Biochemist: Which surface of the target does this binder cover? The target is a bacterial DUF488 domain-containing protein: MQIEIKRIYDPVDESDGMRVLVDRLWPRGISKEQAHLDLWLKEIAPSNALRKQFCHQAEHWQSFQKGYYQELGENPHVDELKQIATEQPLTLIYAAKDPELNHALVLKNYLYGKEIQS

The starting design is a 93-residue minibinder: SSALVRAMASLLRATRRNHPGLYAEMMETIGNAMDWFEGDGPEDIAENIVLIADDVVDGNPDLAEEREEALRALEEANGEDAAELVEFIRELQ

The predicted pose of the binder on its target:
Amino acid sequence: MQIEIKRIYDPVDESDGMRVLVDRLWPRGISKEQAHLDLWLKEIAPSNALRKQFCHQAEHWQSFQKGYYQELGENPHVDELKQIATEQPLTLIYAAKDPELNHALVLKNYLYGKEIQS
Amino acid sequence: SSALVRAMASLLRATRRNHPGLYAEMMETIGNAMDWFEGDGPEDIAENIVLIADDVVDGNPDLAEEREEALRALEEANGEDAAELVEFIRELQ
């Protein structure tokens, strides 16, 4: 599997393969045509409750990762993403500004079977 | 009209009056989201409409009551309320 993450505001490239938006909300400032998305899979995004709890605050990051892993463990769309990634490169598209404290990175790690670091 | 449409209309009017730049961004973002949706149920579309609006104006305490009422109305809305909101927003676009 080849899975990458990329901000929706970064340039589109052919090497992206399948471009799947994994945010619950449509990103600001981007039209459907500009996004060049193959799929908007909002059902894979963190729940609204979890998103509000985290609110991009570093002190909530570890609990967010654990909460999101628990949600993903019951999410049937995980297998959908894995199937895409076996057929072609998959790029998880997201809007968040923080390159480290964002759910797309957590989703990528989950798809690779990585454990949450301390 | 439903409580959901009235709450959203109130939030939209307050945003346009107090934060016209945020209002413009809000309506553009909602419109782009709606251009993507087809065949989805009105509940999903209405949820996105309300949550986008709430997100755009986050951090503006002068809109706190309107935001809270819209979120509450969304929780209480049924499918007919959701469909009414979707149509209301389409006519504003």

Structural biologist: It covers a patch made mostly of loops, where the target's hydrophobic Leu25, Trp26 and Trp40 lie among the positively charged Arg24, Arg28, Lys32 and Lys42. The binder meets it with its second and third helices. All the structures and outcomes here are computed predictions, untested by experiment.

Biochemist: Is Glu47 to Tyr with Asp55 to Asn predicted to improve on the starting binder?

Structural biologist: No, it is a large predicted step backward. Both positions are in helix 3. Glu47 only grazes the target's Arg24, but Asp55 rests against target Leu25 and holds Arg28 through a salt bridge and a backbone hydrogen bond. The variant cannot be placed reliably, so its contacts are unknown. Losing the charge at 55 is a plausible cause, though the mutations are not separated. The starting design stays.

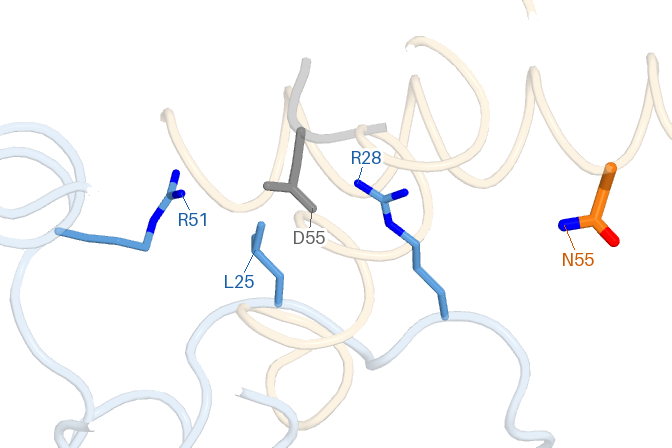
Asp55 to Asn laid onto the earlier pose, with the old side chain gray, the new one orange, and target Leu25, Arg28 and Arg51 blue. Throughout, dashed lines are the polar contacts of just the one model drawn; some don't hold up in repeat predictions, and the text doesn't count them.

Biochemist: Should Asp55 to Leu alone be considered a gain-of-binding mutation?

Structural biologist: No, it is predicted to lose binding, and is dropped. Leucine still touches the target's Arg28, but the salt bridge, hydrogen bond and Leu25 contact disappear. A new salt bridge from binder Asp44 to target Arg24 apparently cannot compensate. This suggests that position 55 needs to offer the arginine a negative charge.

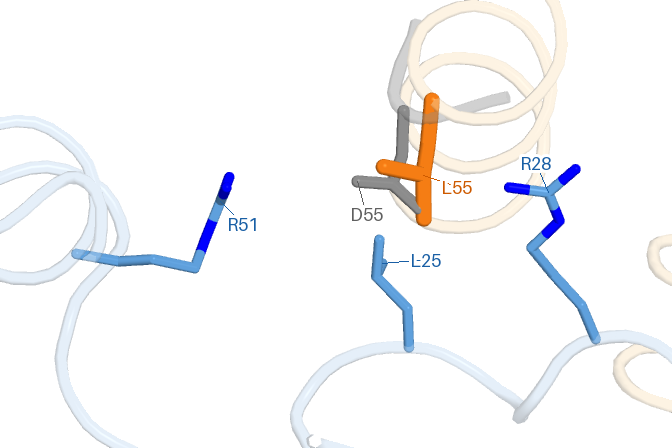
Asp55 to Leu, with target Leu25, Arg28 and Arg51.

Biochemist: Give me a call on Asp40 to Glu: keep, cut or indifferent?

Structural biologist: Keep; predicted binding improves, making this the best design so far. In this binder loop, aspartate just brushes the target's Lys42, and glutamate has no consistent partner. Elsewhere, binder Asp44 gains a salt bridge to Lys42, and binder Asn48 settles against target Trp40. The benefit may be indirect, since the new side chain's own contacts don't explain it.

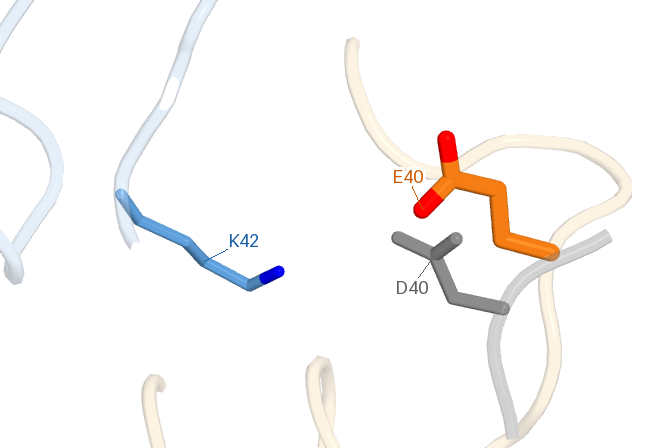
Asp40 to Glu, with target Lys42.

Biochemist: How would binding shift if that binder also took on Asn48 to Gln?

Structural biologist: It is expected to strengthen, so Gln48 joins Glu40 in the best design so far. From helix 3, either amide hydrogen-bonds to the target backbone at Arg24 and Trp26 and lies against Leu25 and Trp40. Glutamine's extra methylene may let it reach the same partners more comfortably, but that is an inference. The gain comes despite the loss of a salt bridge between binder Glu47 and target Arg24.

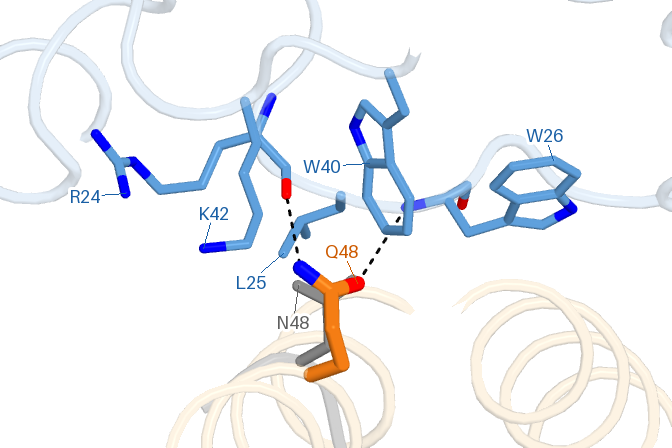
Asn48 to Gln, with target Arg24, Leu25, Trp26 and Trp40.

Biochemist: Would Asp35 to Glu with Val56 to Glu disrupt binding?

Structural biologist: Yes, modelled binding is severely disrupted, and neither is kept. Asp35, in helix 2, hardly reaches the target's Lys32, while Val56, in helix 3, leans on target Arg28. With both glutamates, no dependable bound arrangement emerges, and this pair alone cannot tell us which is responsible.

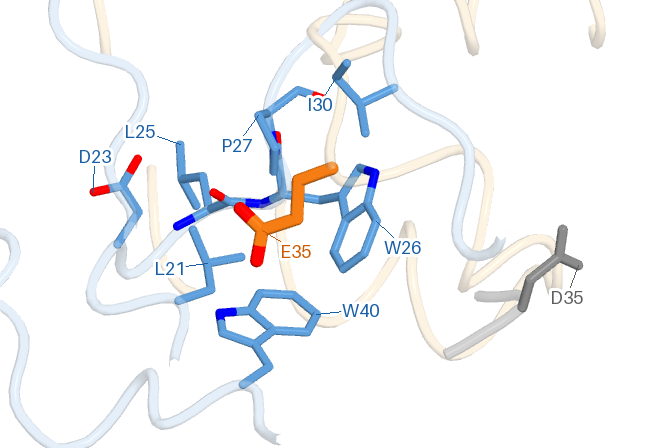
Asp35 to Glu laid onto the earlier pose, with target residues including Trp26, Ile30 and Trp40.

Biochemist: Does Glu25 to Ala with Leu71 to Asn reduce the binder's affinity?

Structural biologist: No, predicted affinity seems steady, and the best design so far stands. Alanine gives up the salt bridge and packing that Glu25, in helix 2, offers the target's Arg28. Position 71, in helix 4, skims target Lys52 either way. Binder Asn32 gains contact with target Ile30, while Gln48 loses target Leu25 and Val56 loses Arg28. The Glu25 salt bridge thus looks dispensable.

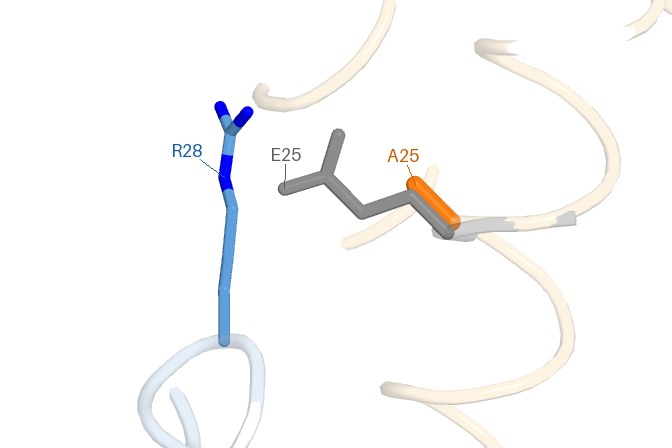
Glu25 to Ala, with target Arg28.

Biochemist: Is Asp35 to Gln with Leu71 to Tyr predicted to beat the best design so far?

Structural biologist: No, they come out roughly equal, so neither mutation carries forward. Both positions go from marginal contact to hydrogen bonding: Gln35 to the backbone of target Lys32, which it also lies against, and Tyr71 to the target's own Asn48. Binder Thr29 and Asn32 gain packing, while Gln48 loses some. Hydrogen bonds at the rim may do little more than replace those with water.

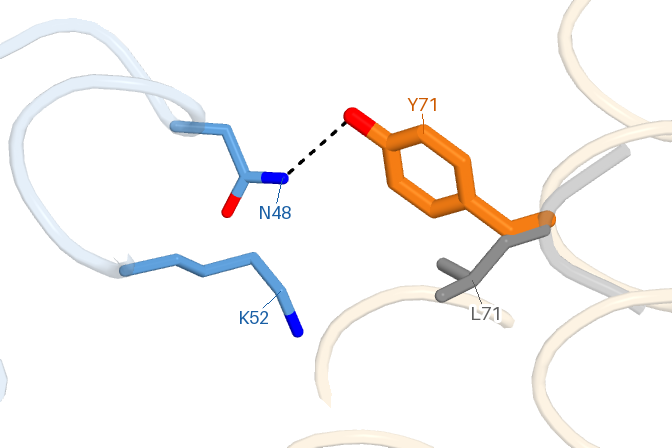
Leu71 to Tyr, with target Asn48 and Lys52.

Biochemist: Does Gln48 to Leu with Leu51 to Gln count as a gain-of-binding design?

Structural biologist: No, it loses heavily in predicted binding and is set aside. Leu48 touches the target's Trp40 and Lys42, but cannot make glutamine's hydrogen bonds to the backbone of Arg24 and Trp26. A turn along helix 3, Gln51 makes only glancing contacts where leucine sits against target Leu25 and Asn48. Binder Asp44 also loses its salt bridge to Lys42. I suspect the missing hydrogen bonds, although either mutation could contribute.

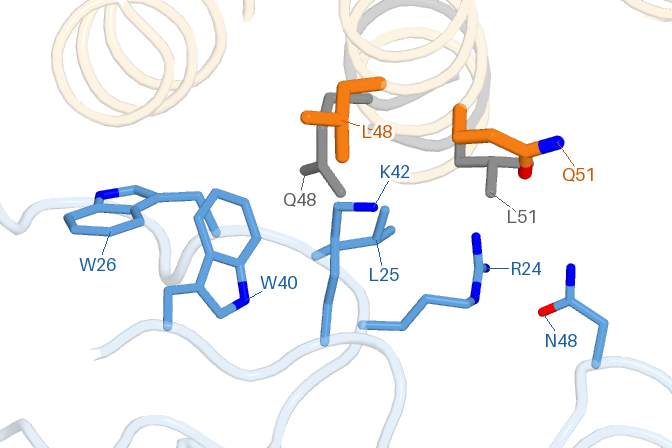
Gln48 to Leu and Leu51 to Gln, with target Arg24, Leu25, Trp26, Trp40, Lys42 and Asn48.

Biochemist: What is your call on Val56 to Glu by itself: keep, cut or indifferent?

Structural biologist: Cut; computed binding worsens sharply. Valine rests on the target's Arg28, whereas the glutamate variant again has no trustworthy placement. This mutation is therefore enough to account for the earlier loss alongside Asp35 to Glu. An acid near arginine sounds attractive, but it may sacrifice nonpolar packing and crowd negative charge beside the binder's Asp55.

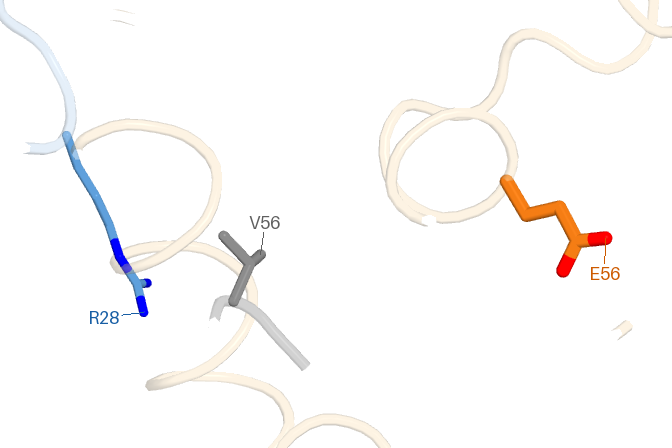
Val56 to Glu laid onto the earlier pose, with target Arg28.

Biochemist: How would binding shift with Phe37 to Met and Leu51 to Asp?

Structural biologist: It is predicted to strengthen, and both enter the best design so far. In helix 2, Met37 keeps phenylalanine's contact with the target's Trp40 but releases Lys42. Asp51 trades packing against target Leu25 and Asn48 for a salt bridge with Arg24. Meanwhile, binder Glu40 replaces Asp44 as the partner of Lys42, and Asn32 gains contact with target Ile30. Better charge pairing is a reasonable explanation, but neither mutation can take sole credit.

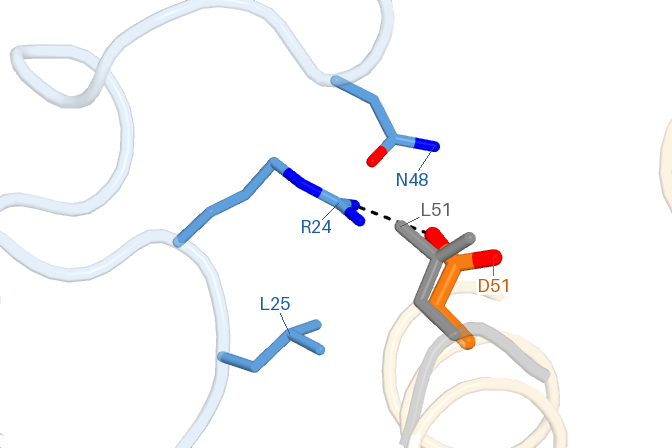
Leu51 to Asp, with target Arg24, Leu25 and Asn48.

Biochemist: Would Val56 to Tyr disrupt binding?

Structural biologist: No, modelled binding looks undisturbed, though valine stays. Tyrosine also lies against the target's Arg28, while binder Glu25 loses its hold on that arginine and Ile52 leaves target Leu25. Taken with the glutamate result, this suggests that position 56 accepts extra bulk if it presents an uncharged packing surface.

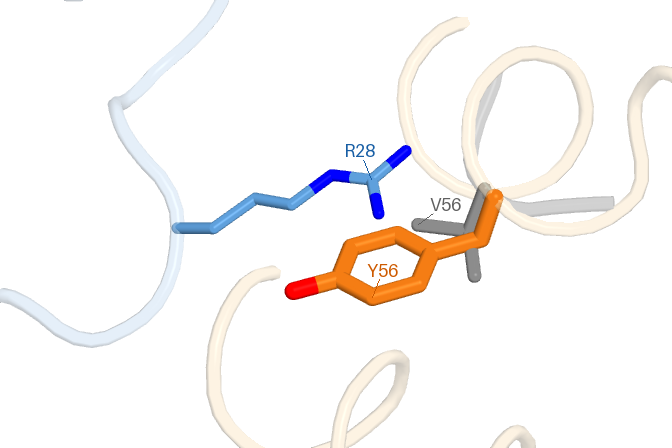
Val56 to Tyr, with target Arg28.

Biochemist: Does Asp51 to Glu lower affinity?

Structural biologist: No, computed affinity holds about level, and Asp51 remains. Either acid forms the salt bridge with the target's Arg24, so charge seems to matter more than length. Binder Glu47 also pairs with Arg24, and Gln48 regains a hydrogen bond to the backbone of target Trp26, without evident benefit.

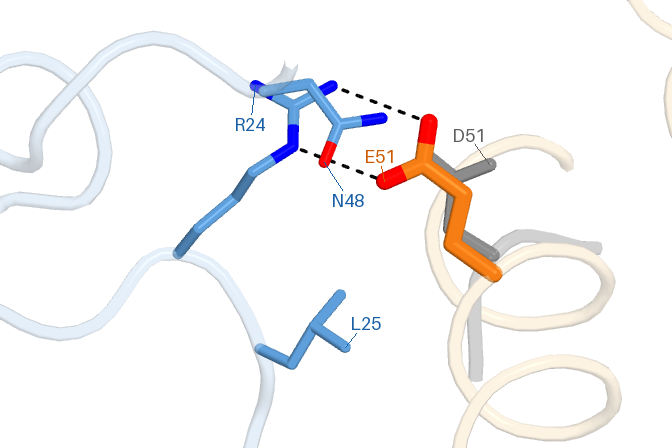
Asp51 to Glu, with target Arg24, Leu25 and Asn48.

Biochemist: Is Trp36 to Tyr with Glu40 to Asp a predicted improvement?

Structural biologist: No, the prediction is about even, and neither is adopted. Trp36, in helix 2, spreads across the target's Trp26, Lys32, Leu37, Leu39 and Trp40. Tyrosine loses the leucines but adds a hydrogen bond to the Trp40 backbone. The shorter Asp40 gives up the salt bridge with target Lys42 and scarcely reaches it. The new hydrogen bond may offset these losses, but the individual effects are unresolved.

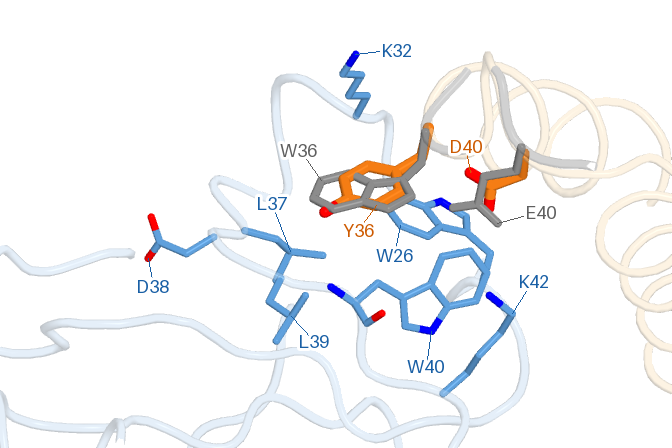
Trp36 to Tyr and Glu40 to Asp, with target Trp26, Lys32, Leu37, Leu39, Trp40 and Lys42.

Biochemist: Should Ile52 to Tyr with Asp55 to Phe be considered a gain in binding?

Structural biologist: No, predicted binding falls, so both are dropped. Tyr52, in helix 3, contacts the target's Leu25 as isoleucine does. Phe55 also keeps Leu25, but forfeits the salt bridge and backbone hydrogen bond to Arg28. Binder Glu47 gains a salt bridge with target Arg24. The outcome fits the other replacements of Asp55, although Tyr52 may share the blame.

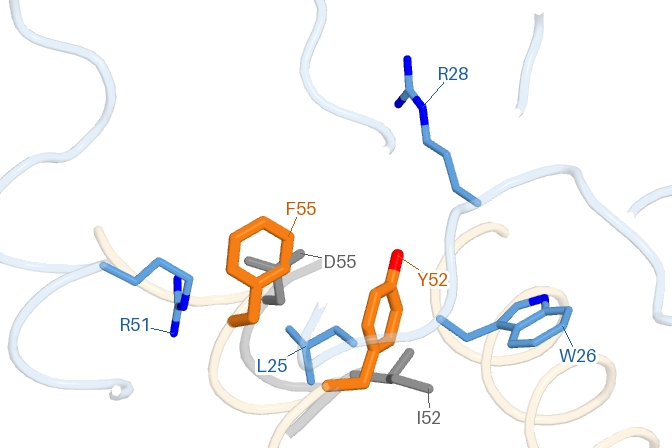
Asp55 to Phe and Ile52 to Tyr, with target Leu25, Trp26, Arg28 and Arg51.

Biochemist: Keep, cut or indifferent on Glu25 to Asp?

Structural biologist: Indifferent; predicted binding is flat, and Glu25 stays. Aspartate preserves the salt bridge with the target's Arg28 but loses the longer side chain's packing. As with alanine, the position appears forgiving.

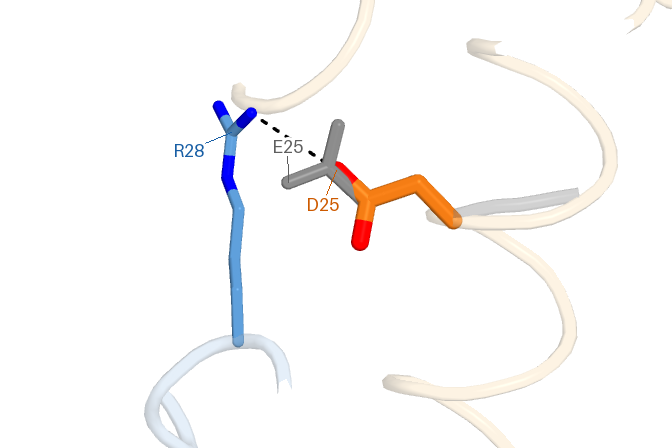
Glu25 to Asp, with target Arg28.

Biochemist: How would binding respond to Glu28 to Met with Ala33 to Leu?

Structural biologist: It is expected to weaken, and neither is kept. Both are in helix 2, where position 28 merely grazes the target's Gly29 before and after. Leu33 retains alanine's contact with target Trp26 and adds Trp40, but binder Trp36 loses target Leu39, and Glu40 loses its salt bridge with Lys42. Leucine may crowd a snug interface, though its effect is not isolated.

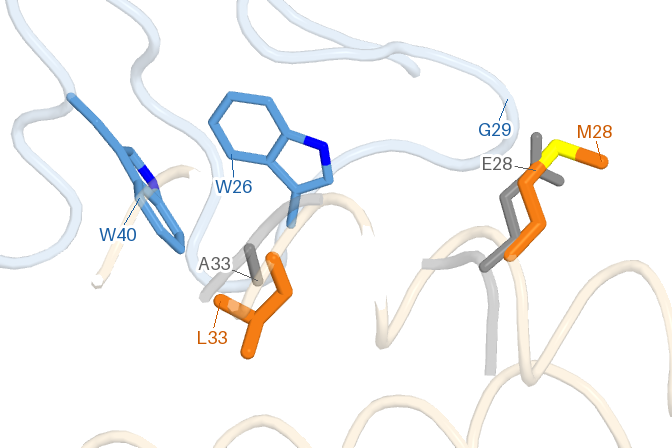
Ala33 to Leu and Glu28 to Met, with target Trp26, Gly29 and Trp40.

Biochemist: Which design is best overall?

Structural biologist: The one combining Phe37 to Met, Asp40 to Glu, Asn48 to Gln and Leu51 to Asp. Its interface is confidently modelled, and it is predicted to bind far better than the start: SSALVRAMASLLRATRRNHPGLYAEMMETIGNAMDWMEGEGPEDIAEQIVDIADDVVDGNPDLAEEREEALRALEEANGEDAAELVEFIRELQ

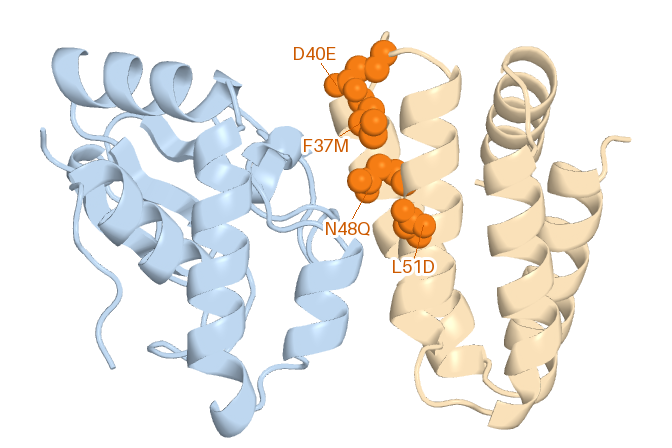
The final complex, with the target pale blue, the binder pale orange and side chains that differ from the start as orange spheres.

Biochemist: So what does this target want from a binder?

Structural biologist: The predictions favor a hydrophobic center bordered by well-placed acids. On binder helix 2, that means an aromatic residue at 36 against target Trp26 and Trp40, a nonpolar one such as methionine at 37, and probably a small one at 33. Binder Thr29 and Asn32 also cover Trp26, with Asn32 bonding to the backbone of target Ile30. On helix 3, they favor glutamine at 48 for hydrogen bonding to the target backbone, Ile52 against target Leu25, and an uncharged packing residue at 56.

The favored acids are Asp55 for target Arg28, aspartate or glutamate at 51 for Arg24 and, less certainly, Glu40 for Lys42. Binder positions 25, 35 and 71 seem more permissive. The predictions argue against removing the charge at 55, putting glutamate at 56, or combining leucine at 48 with glutamine at 51.